# Substitutions in a nanobody designed against a Microbacterium ester cyclase

Target, an ester cyclase from Microbacterium (possibly one domain of it): MDPWEMHAWYAEYLEACNRHDLDAIRSFVDPDVRRAHLPGGIDAWMTGVVEVLDAFPDWQVRRIQLVAEDDRIAAHVRASGTHTGAFRGIRPTRRHVNVAEFSFLRLAGGRIAEFAGTTDHAALLAQLSD

Starting nanobody (VHH): EVKLVESGGGLVQPGGSLRLSCAASGRSIFFYTNGWYRQTPGKQRDLVAGIEVEDTTVYGDSVKGRFTISRDNTKNTVYLQMNSLKPEDTAVYYCAALLYRGRLARVQYYWGQGTQVTVSS

Here is the predicted structure of the unmutated complex.
């Protein structure tokens, strides 16, 4: 997949994420996906997705910047939602959150095979505090 | 199904400018990642410029700083402004709409018919 094709791939991936379509999201991820410093595999991936969507039912991700080269994507996105469900032991606060996320992905066969990413967790937790 | 029609090609002297248009019908260009490609005889189509839903753009190295891709959603049209044209820019230029097909694990391309650009003194 060339770099511009990977832009089209990422657009459809984000569209699936923003529809909260769990089956579609699963189809973009390798069953044996590897994650830096986190449990791998599709089950762990989907558990994380469900946790976020349960806590933030209006969760939306907007792409800020994408760089594609070879089989890799570097993505800068902004994620937002309203905290209406329990999240990481924090009771619903009804606060609106808006945080940056950065990730590096490797694609194989149109699926995420490797993932390393960070959400500004400090900003997220601060927005949910008090 | 989207249908794409290119226009604006022609003969131009080196250093000149052309503006290509890609009129879309059937569906809004917003459903797609859009691009301009070019092809010379015996070679594959090469990406010249791409634009997507957030108006993020990419350019081939040989055209950066000289070409500008844009789109007008109200006219359902993608444009390529080509400045400082060189003989090596001579090619058939194709408009494309790209859609990743998750079930097929591949990108589907929708192509226009192409428009010839010739840069010659």
């Amino acid at each position: 997949m060339d770099p511009w094709e990977m832009h089209a791939w990422y657009a459809e991936y984000l569209e699936a994420c923003n529809r909260h379509d769990l089956d579609a999201i699963r189809s973009f991820v390798d069953p044996d996906v590897r994650r830096a410093h986190l449990p791998g595999g599709i089950d762990a991936w989907m558990t994380g997705v469900v946790e976020v969507l349960d806590a933030f039912p209006d969760w939306q991700v907007r792409r800020i910047q994408l760089v594609a080269e070879d089989d890799r994507i570097a993505a800068h996105v902004r994620a937002s939602g309203t905290h209406t469900g329990a999240f990481r032991g924090i009771r619903p606060t009804r606060r609106h959150v808006n945080v940056a996320e950065f990730s590096f992905l490797r694609l194989a066969g149109g699926r995420i095979a490797e993932f390393a990413g960070t959400t500004d967790h400090a900003a997220l937790l601060a927005q949910l505090s008090d | 199904e989207v249908k794409l029609v290119e226009s604006g090609g022609g003969l131009v002297q080196p250093g000149g400018s052309l503006r290509l248009s890609c009129a879309a019908s059937g569906r809004s260009i917003f459903f797609y990642t859009n691009g301009w490609y070019r092809q010379t005889p015996g070679k594959q189509r090469d990406l010249v410029a791409g634009i997507e839903v957030e108006d993020t753009t990419v350019y081939g190295d040989s055209v950066k700083g000289r070409f500008t891709i844009s789109r007008d959603n109200t006219k359902n049209t993608v444009y390529l402004q080509m400045n400082s044209l060189k003989p090596e820019d001579t090619a058939v230029y194709y408009c494309a709409a790209l859609l990743y097909r998750g079930r097929l694990a591949r990108v589907q391309y929708y192509w226009g018919q192409g428009t010839q650009v010739t840069v010659s003194s």

The site centres on the target's N-terminal helix, from Trp4 to Glu15, with Ala24, Ser27 and Phe28 on one side and the strand residue Arg63 on the other. Binder Thr33, Leu47, Glu52 and Val58 gather around target Trp4. The binder's CDR2 loop reaches target His7 and Arg63, while CDR3 meets target Met1, Glu5, Trp9, Glu12 and Phe28. Numbering is sequential along each chain, with no antibody scheme applied.

All structures and binding effects here come from computation, not measurement.

## Round 1: I51Y and E54D

In CDR2, binder Ile51 grazes target Trp4, and binder Glu54 lies at the edge of target Arg62 and Arg63. With I51Y and E54D together, predicted affinity is lower, and the starting design is kept.

The variant cannot be placed reliably on the target. A bulky tyrosine may disturb the base of the loop, or the shorter acid may fit less well, but the effects are not separated here.

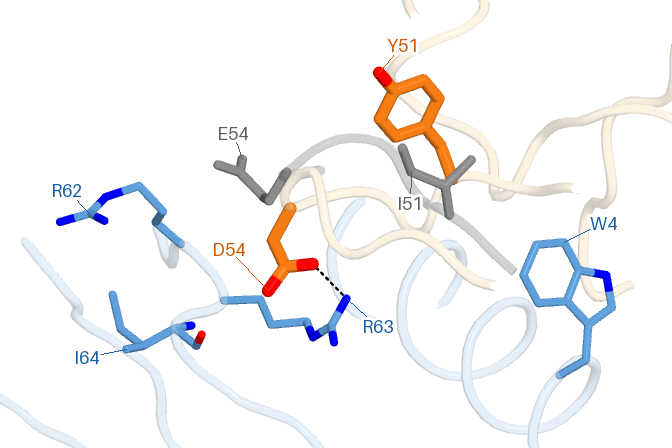
I51Y and E54D near target Trp4, Arg62, Arg63 and Ile64, with old side chains gray, new ones orange and target residues blue. Each close-up shows one of several predicted models, with close polar atoms joined by dashes; the text follows the consensus of the predictions, so the two can differ.

## Round 2: T33G and N34L

T33G removes a CDR1 side chain that rests against target Trp4 and Ala8, while N34L replaces a neighbour that only brushes Trp4. The pair is predicted to be deleterious and is dropped.

No dependable model of the complex results. Glycine would give up the threonine's packing and could loosen the loop, although the leucine may also contribute.

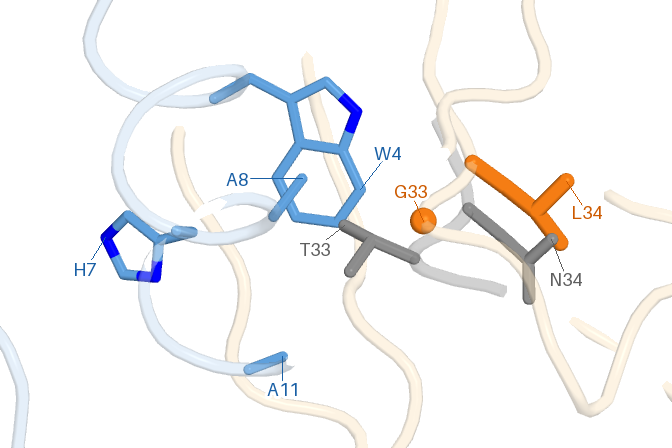
T33G and N34L beside target Trp4, His7, Ala8 and Ala11.

## Round 3: L99V

Binder Leu99, in CDR3, makes marginal contact with target Glu12. Shortening it with L99V is predicted to be neutral, so the starting design remains the best so far.

Valine meets Glu12 just as lightly, which suggests that the leucine's extra length does little here.

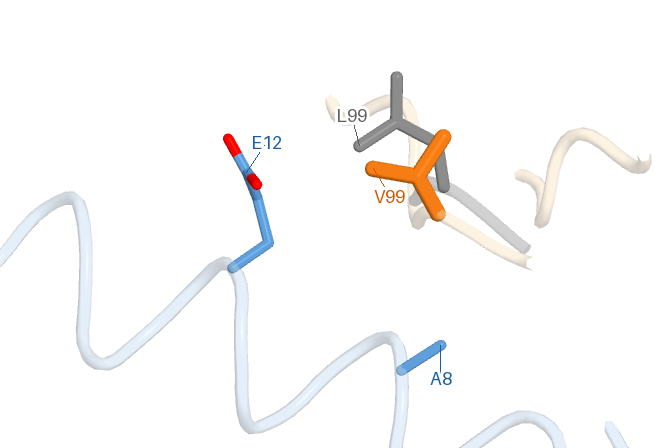
L99V with target Ala8 and Glu12.

## Round 4: N34M

N34M puts a flexible, nonpolar side chain in place of binder Asn34, on the fringe of target Trp4. Predicted affinity is essentially unchanged, and the substitution is not kept.

Methionine also makes little contact with Trp4. The interface does not appear to depend on the asparagine's amide.

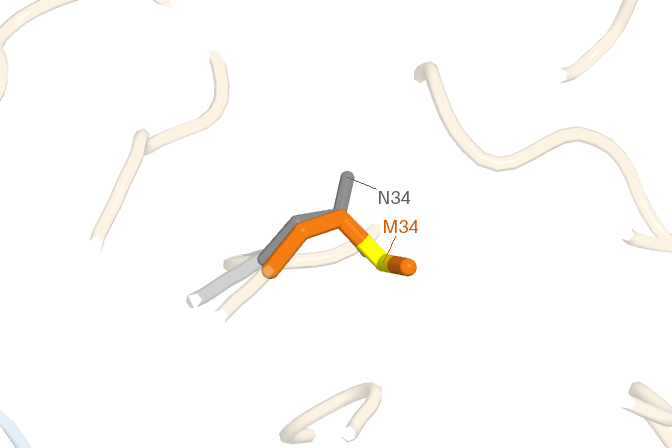
N34M in the binder, with no target residue near enough to draw.

## Round 5: G102L

Binder Gly102 sits in CDR3 with no consistent contact to the target. With G102L, predicted binding is much stronger, and this variant becomes the best design so far.

The leucine lies against target Ala24, Ser27 and Phe28. It probably helps by covering a largely nonpolar patch that glycine, having no side chain, cannot reach. Binder Tyr100 loses its hydrogen bond to the backbone of target Gly110, a cost that the new packing seems to outweigh.

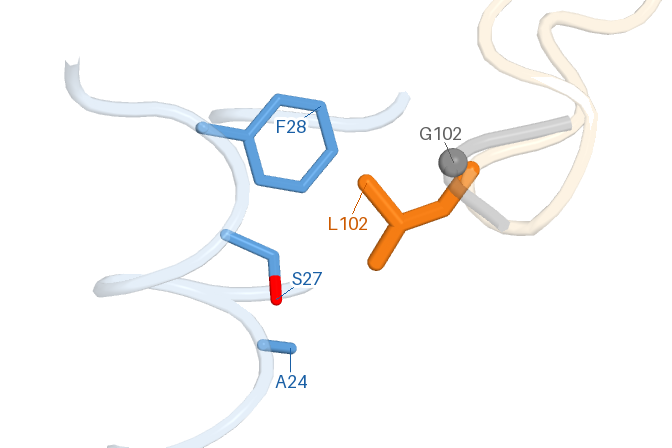
G102L with target Ala24, Ser27 and Phe28.

## Round 6: L99Y

In the best design so far, binder Leu99 rests against target Glu12. L99Y introduces an aromatic ring with a hydroxyl. Predicted affinity is lower, so leucine stays.

The tyrosine keeps the packing and adds a hydrogen bond to Glu12, so the contacts do not explain the loss. An exposed hydrogen bond often gains little, because both partners must give up bonds to water.

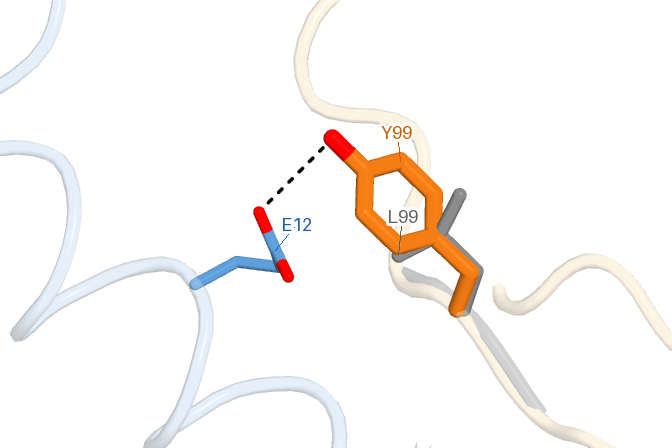
L99Y next to target Glu12.

## Round 7: Y100I and V107R

Both positions are in CDR3. Binder Tyr100 nestles among target Met1, Trp9, Glu12 and Phe28, and binder Val107 contacts target Glu5. Y100I with V107R is predicted to be strongly deleterious, and neither is carried forward.

The modelled placement is too uncertain to show new contacts. Isoleucine probably cannot replace the ring's broad surface, and arginine may be too large despite the nearby acid. Either could account for the decline.

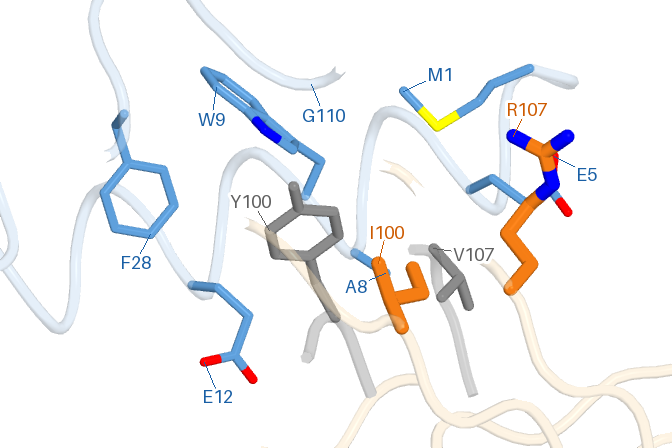
Y100I and V107R with target residues including Met1, Glu5, Trp9, Glu12 and Phe28.

## Round 8: F31R and N34L

In CDR1, binder Phe31 has no lasting target contact, and binder Asn34 only skims target Trp4. Predicted affinity is higher with F31R and N34L, and both join G102L in the best design so far.

Arg31 makes no steady contact either, while Leu34 hydrogen-bonds to target Trp4 through its backbone. That bond does not use the side chain, so any benefit may come indirectly from the loop's shape. Neither substitution can be credited alone.

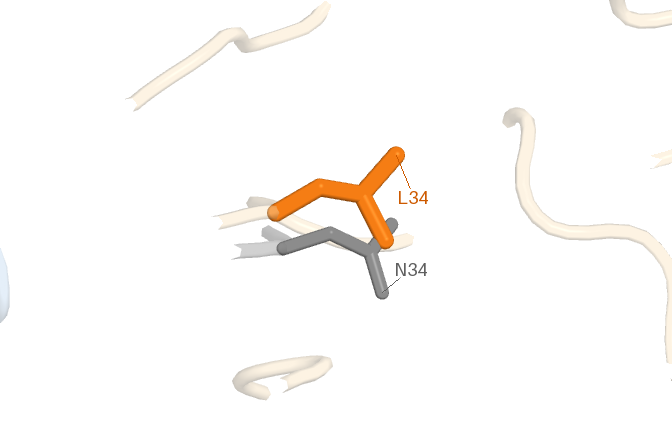
N34L in the binder, with no target residue within drawing distance.

## Round 9: E52D

Binder Glu52, in CDR2, lies against target Trp4, His7 and Arg63, with a hydrogen bond to His7 and a salt bridge to Arg63. E52D keeps the charge and removes one methylene. Predicted binding is stronger, and the substitution is carried forward.

Aspartate retains both polar interactions and the packing with Trp4 and His7. Binder Val53 now meets target Ala11, and binder Thr56 regains a hydrogen bond to target Arg63 seen in the starting design. The shorter acid likely lets CDR2 settle closer to the target.

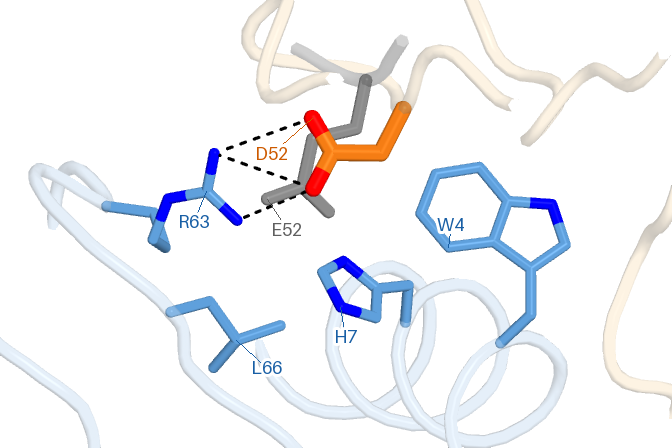
E52D among target Trp4, His7, Arg63 and Leu66.

## Round 10: L99I

L99I moves the branch point of binder Leu99, which in this design only grazes target Glu12. Predicted binding is about the same, and leucine is retained.

Isoleucine sits more closely against Glu12 to no evident advantage. Together with L99V, this suggests that aliphatic side chains of modest size are interchangeable here.

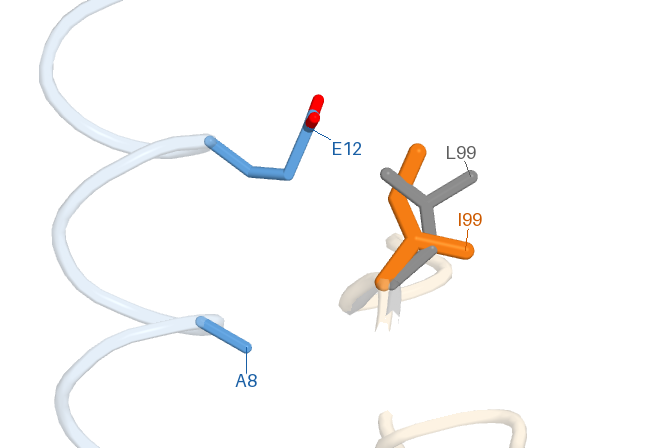
L99I alongside target Ala8 and Glu12.

## Round 11: A105G

Binder Ala105, in CDR3, has no persistent partner on the target. Removing its methyl group with A105G is predicted to be neutral, and the best design so far stands.

Glycine gains no contact, and any added flexibility seems to matter little at this point in the loop.

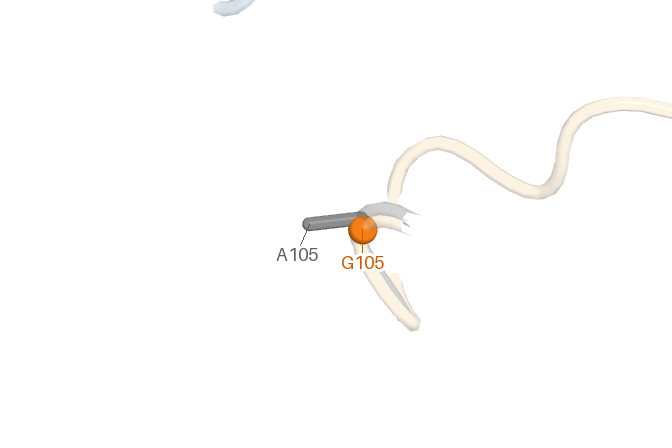
A105G in the binder, with no target residue close enough to show.

## Round 12: L34N and R103S

L34N restores asparagine at binder position 34, where leucine now only brushes target Trp4. R103S removes a CDR3 charge that has no regular target contact. The pair leaves predicted affinity about level and is not adopted.

Ser103 also fails to engage the target, while Asn34 makes the backbone hydrogen bond to target Trp4. That bond is therefore not specific to leucine. This hints that F31R matters in round 8, though it is not tested alone.

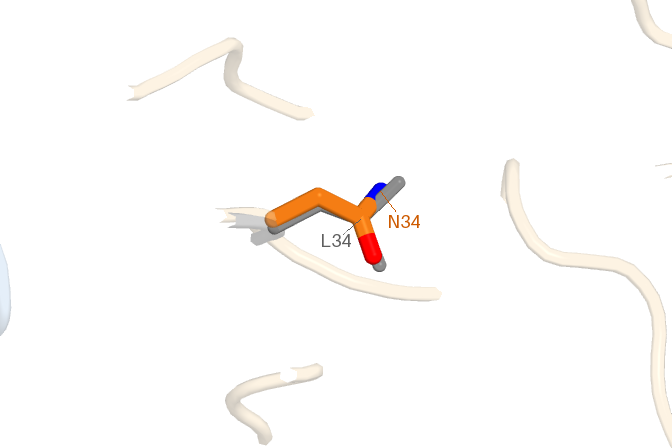
L34N in the binder, with no target residue in drawing range.

## Round 13: Y100F

Y100F removes the hydroxyl from binder Tyr100, whose side chain contacts target Met1, Trp9, Glu12 and Phe28. The substitution is predicted to be neutral, so tyrosine remains.

Phenylalanine keeps the same neighbours. The ring appears to do the work, consistent with round 5, where predicted binding improves despite the lost hydrogen bond to target Gly110.

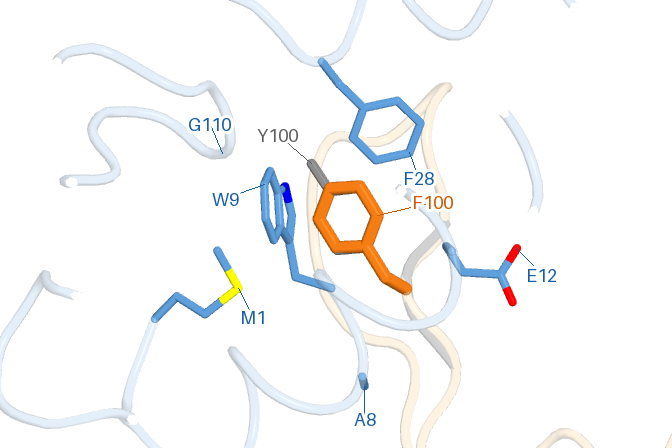
Y100F with target Met1, Ala8, Trp9, Glu12, Phe28 and Gly110.

## Round 14: L34F and L98D

L34F enlarges binder Leu34 at the margin of target Trp4, and L98D replaces a CDR3 leucine that leans on target Glu5. Predicted binding is much weaker, and both are discarded.

No trustworthy binding geometry emerges. Aspartate would trade nonpolar packing for a negative charge near Glu5, so repulsion is plausible. Crowding by the phenylalanine cannot be excluded.

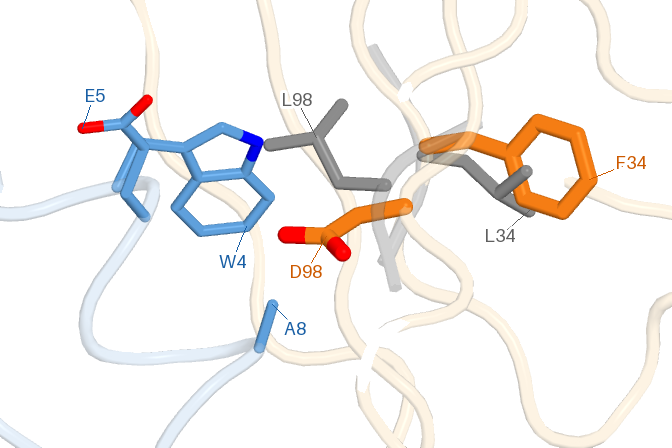
L98D and L34F laid onto the earlier design's pose, with target Trp4, Glu5 and Ala8.

## Round 15: G50M and Y100S

Binder Gly50, in CDR2, lies just within reach of target Trp4, while binder Tyr100 covers target Met1, Trp9, Glu12 and Phe28. With G50M and Y100S, predicted affinity is far lower. The best design so far is unchanged.

The variant has no well-defined position on the target. Serine would leave the ring's space mostly empty, and methionine could crowd Trp4. Their shares of the loss are unknown.

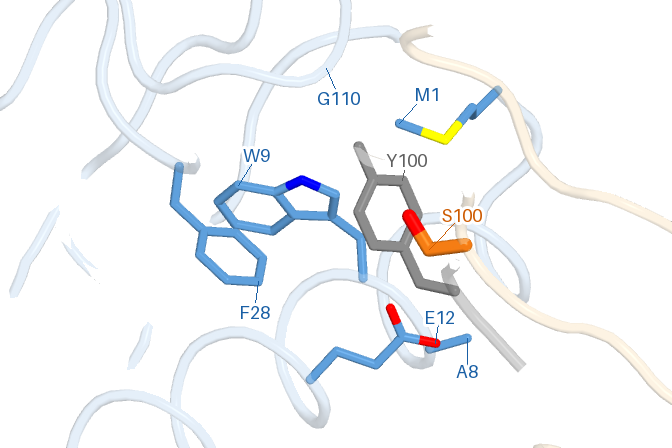
Y100S near target residues including Met1, Trp9, Glu12 and Phe28.

## Round 16: E54D

Binder Glu54 now lies along target Arg63, and E54D shortens it with no accompanying change. This is predicted to be deleterious, so glutamate is kept.

Aspartate forms a salt bridge with Arg63, and binder Leu98 gains contact with target Trp4, but binder Thr56 loses its hydrogen bond to Arg63. The new pairing may disrupt a better arrangement around the arginine. The same shortening thus has opposite predicted effects at positions 52 and 54.

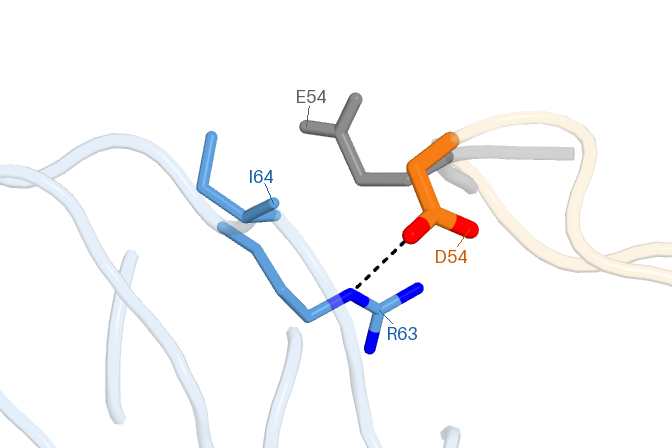
E54D beside target Arg63 and Ile64.

## Round 17: L34M and Y100R

L34M alters the binder's slight contact with target Trp4, and Y100R puts a positive charge where the binder's ring meets target Met1, Trp9, Glu12 and Phe28. The combination is predicted to be highly deleterious and is set aside.

New contacts cannot be assigned reliably. Since methionine at position 34 is neutral in round 4, arginine is the likelier cause. Its charge may suit this mostly nonpolar patch poorly, even with Glu12 close by.

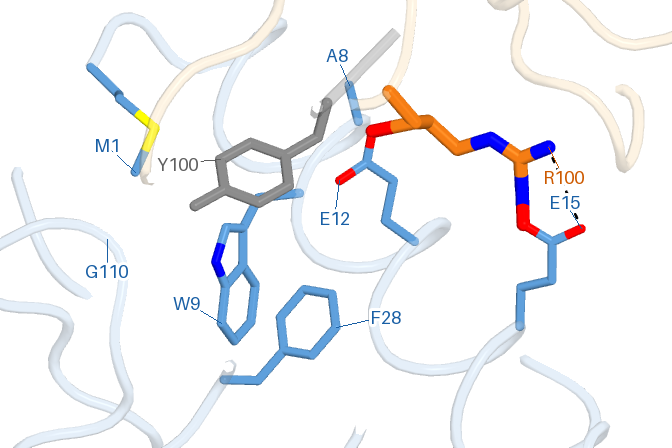
Y100R with target residues including Met1, Trp9, Glu12, Glu15 and Phe28.

## Round 18: L34I and Y100K

L34I swaps binder Leu34 for its isomer near target Trp4, while Y100K replaces the ring lying against target Met1, Trp9, Glu12 and Phe28. Predicted binding is far weaker, and neither substitution is kept.

The modelled complex is again uncertain. A flexible, charged lysine is probably a poor stand-in for a flat ring, although the effect of isoleucine is not isolated.

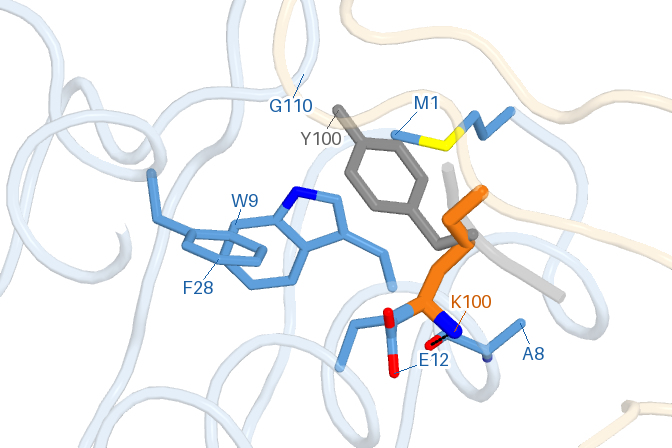
Y100K among target Met1, Ala8, Trp9, Glu12, Phe28 and Gly110.

## The best design and what the predictions favor

The best design overall is the round 9 variant, carrying F31R, N34L, E52D and G102L. Its predicted affinity is far higher than that of the starting design, and its interface is modelled with confidence.

Final sequence: EVKLVESGGGLVQPGGSLRLSCAASGRSIFRYTLGWYRQTPGKQRDLVAGIDVEDTTVYGDSVKGRFTISRDNTKNTVYLQMNSLKPEDTAVYYCAALLYRLRLARVQYYWGQGTQVTVSS

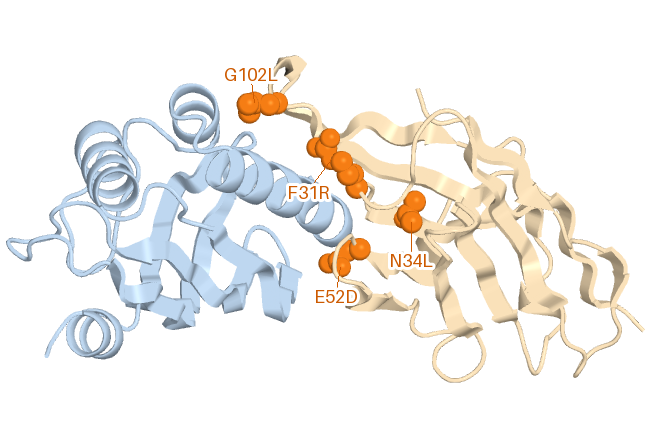
The whole final complex, with the target pale blue, the binder pale orange and side chains that differ from the start as orange spheres.

In CDR3, the predictions favor nonpolar coverage around target Phe28. Leucine at binder position 102 gives the largest predicted gain, reaching target Ala24, Ser27 and Phe28. Position 100 appears to need an aromatic ring, either tyrosine or phenylalanine. Binder Leu98, Val107 and Tyr109 surround target Glu5, with the tyrosine supplying a hydrogen bond.

In CDR2, they favor a short acid at position 52 to engage target His7 and Arg63, supported by glutamate at 54 and the hydroxyl of binder Thr56. Binder Val53 contacts target Ala11, while binder Thr33, Val58 and framework Leu47 enclose target Trp4. Position 34 tolerates asparagine, methionine or leucine, position 99 accepts leucine, valine or isoleucine, and position 105 accepts alanine or glycine.

The predictions disfavor tyrosine at 99 and aspartate at 54, even though each adds a polar contact. On the less direct evidence of paired substitutions, they also argue against losing the ring at 100, placing an acid at 98 or arginine at 107, removing the side chain at 33, and adding bulk at 50 or 51.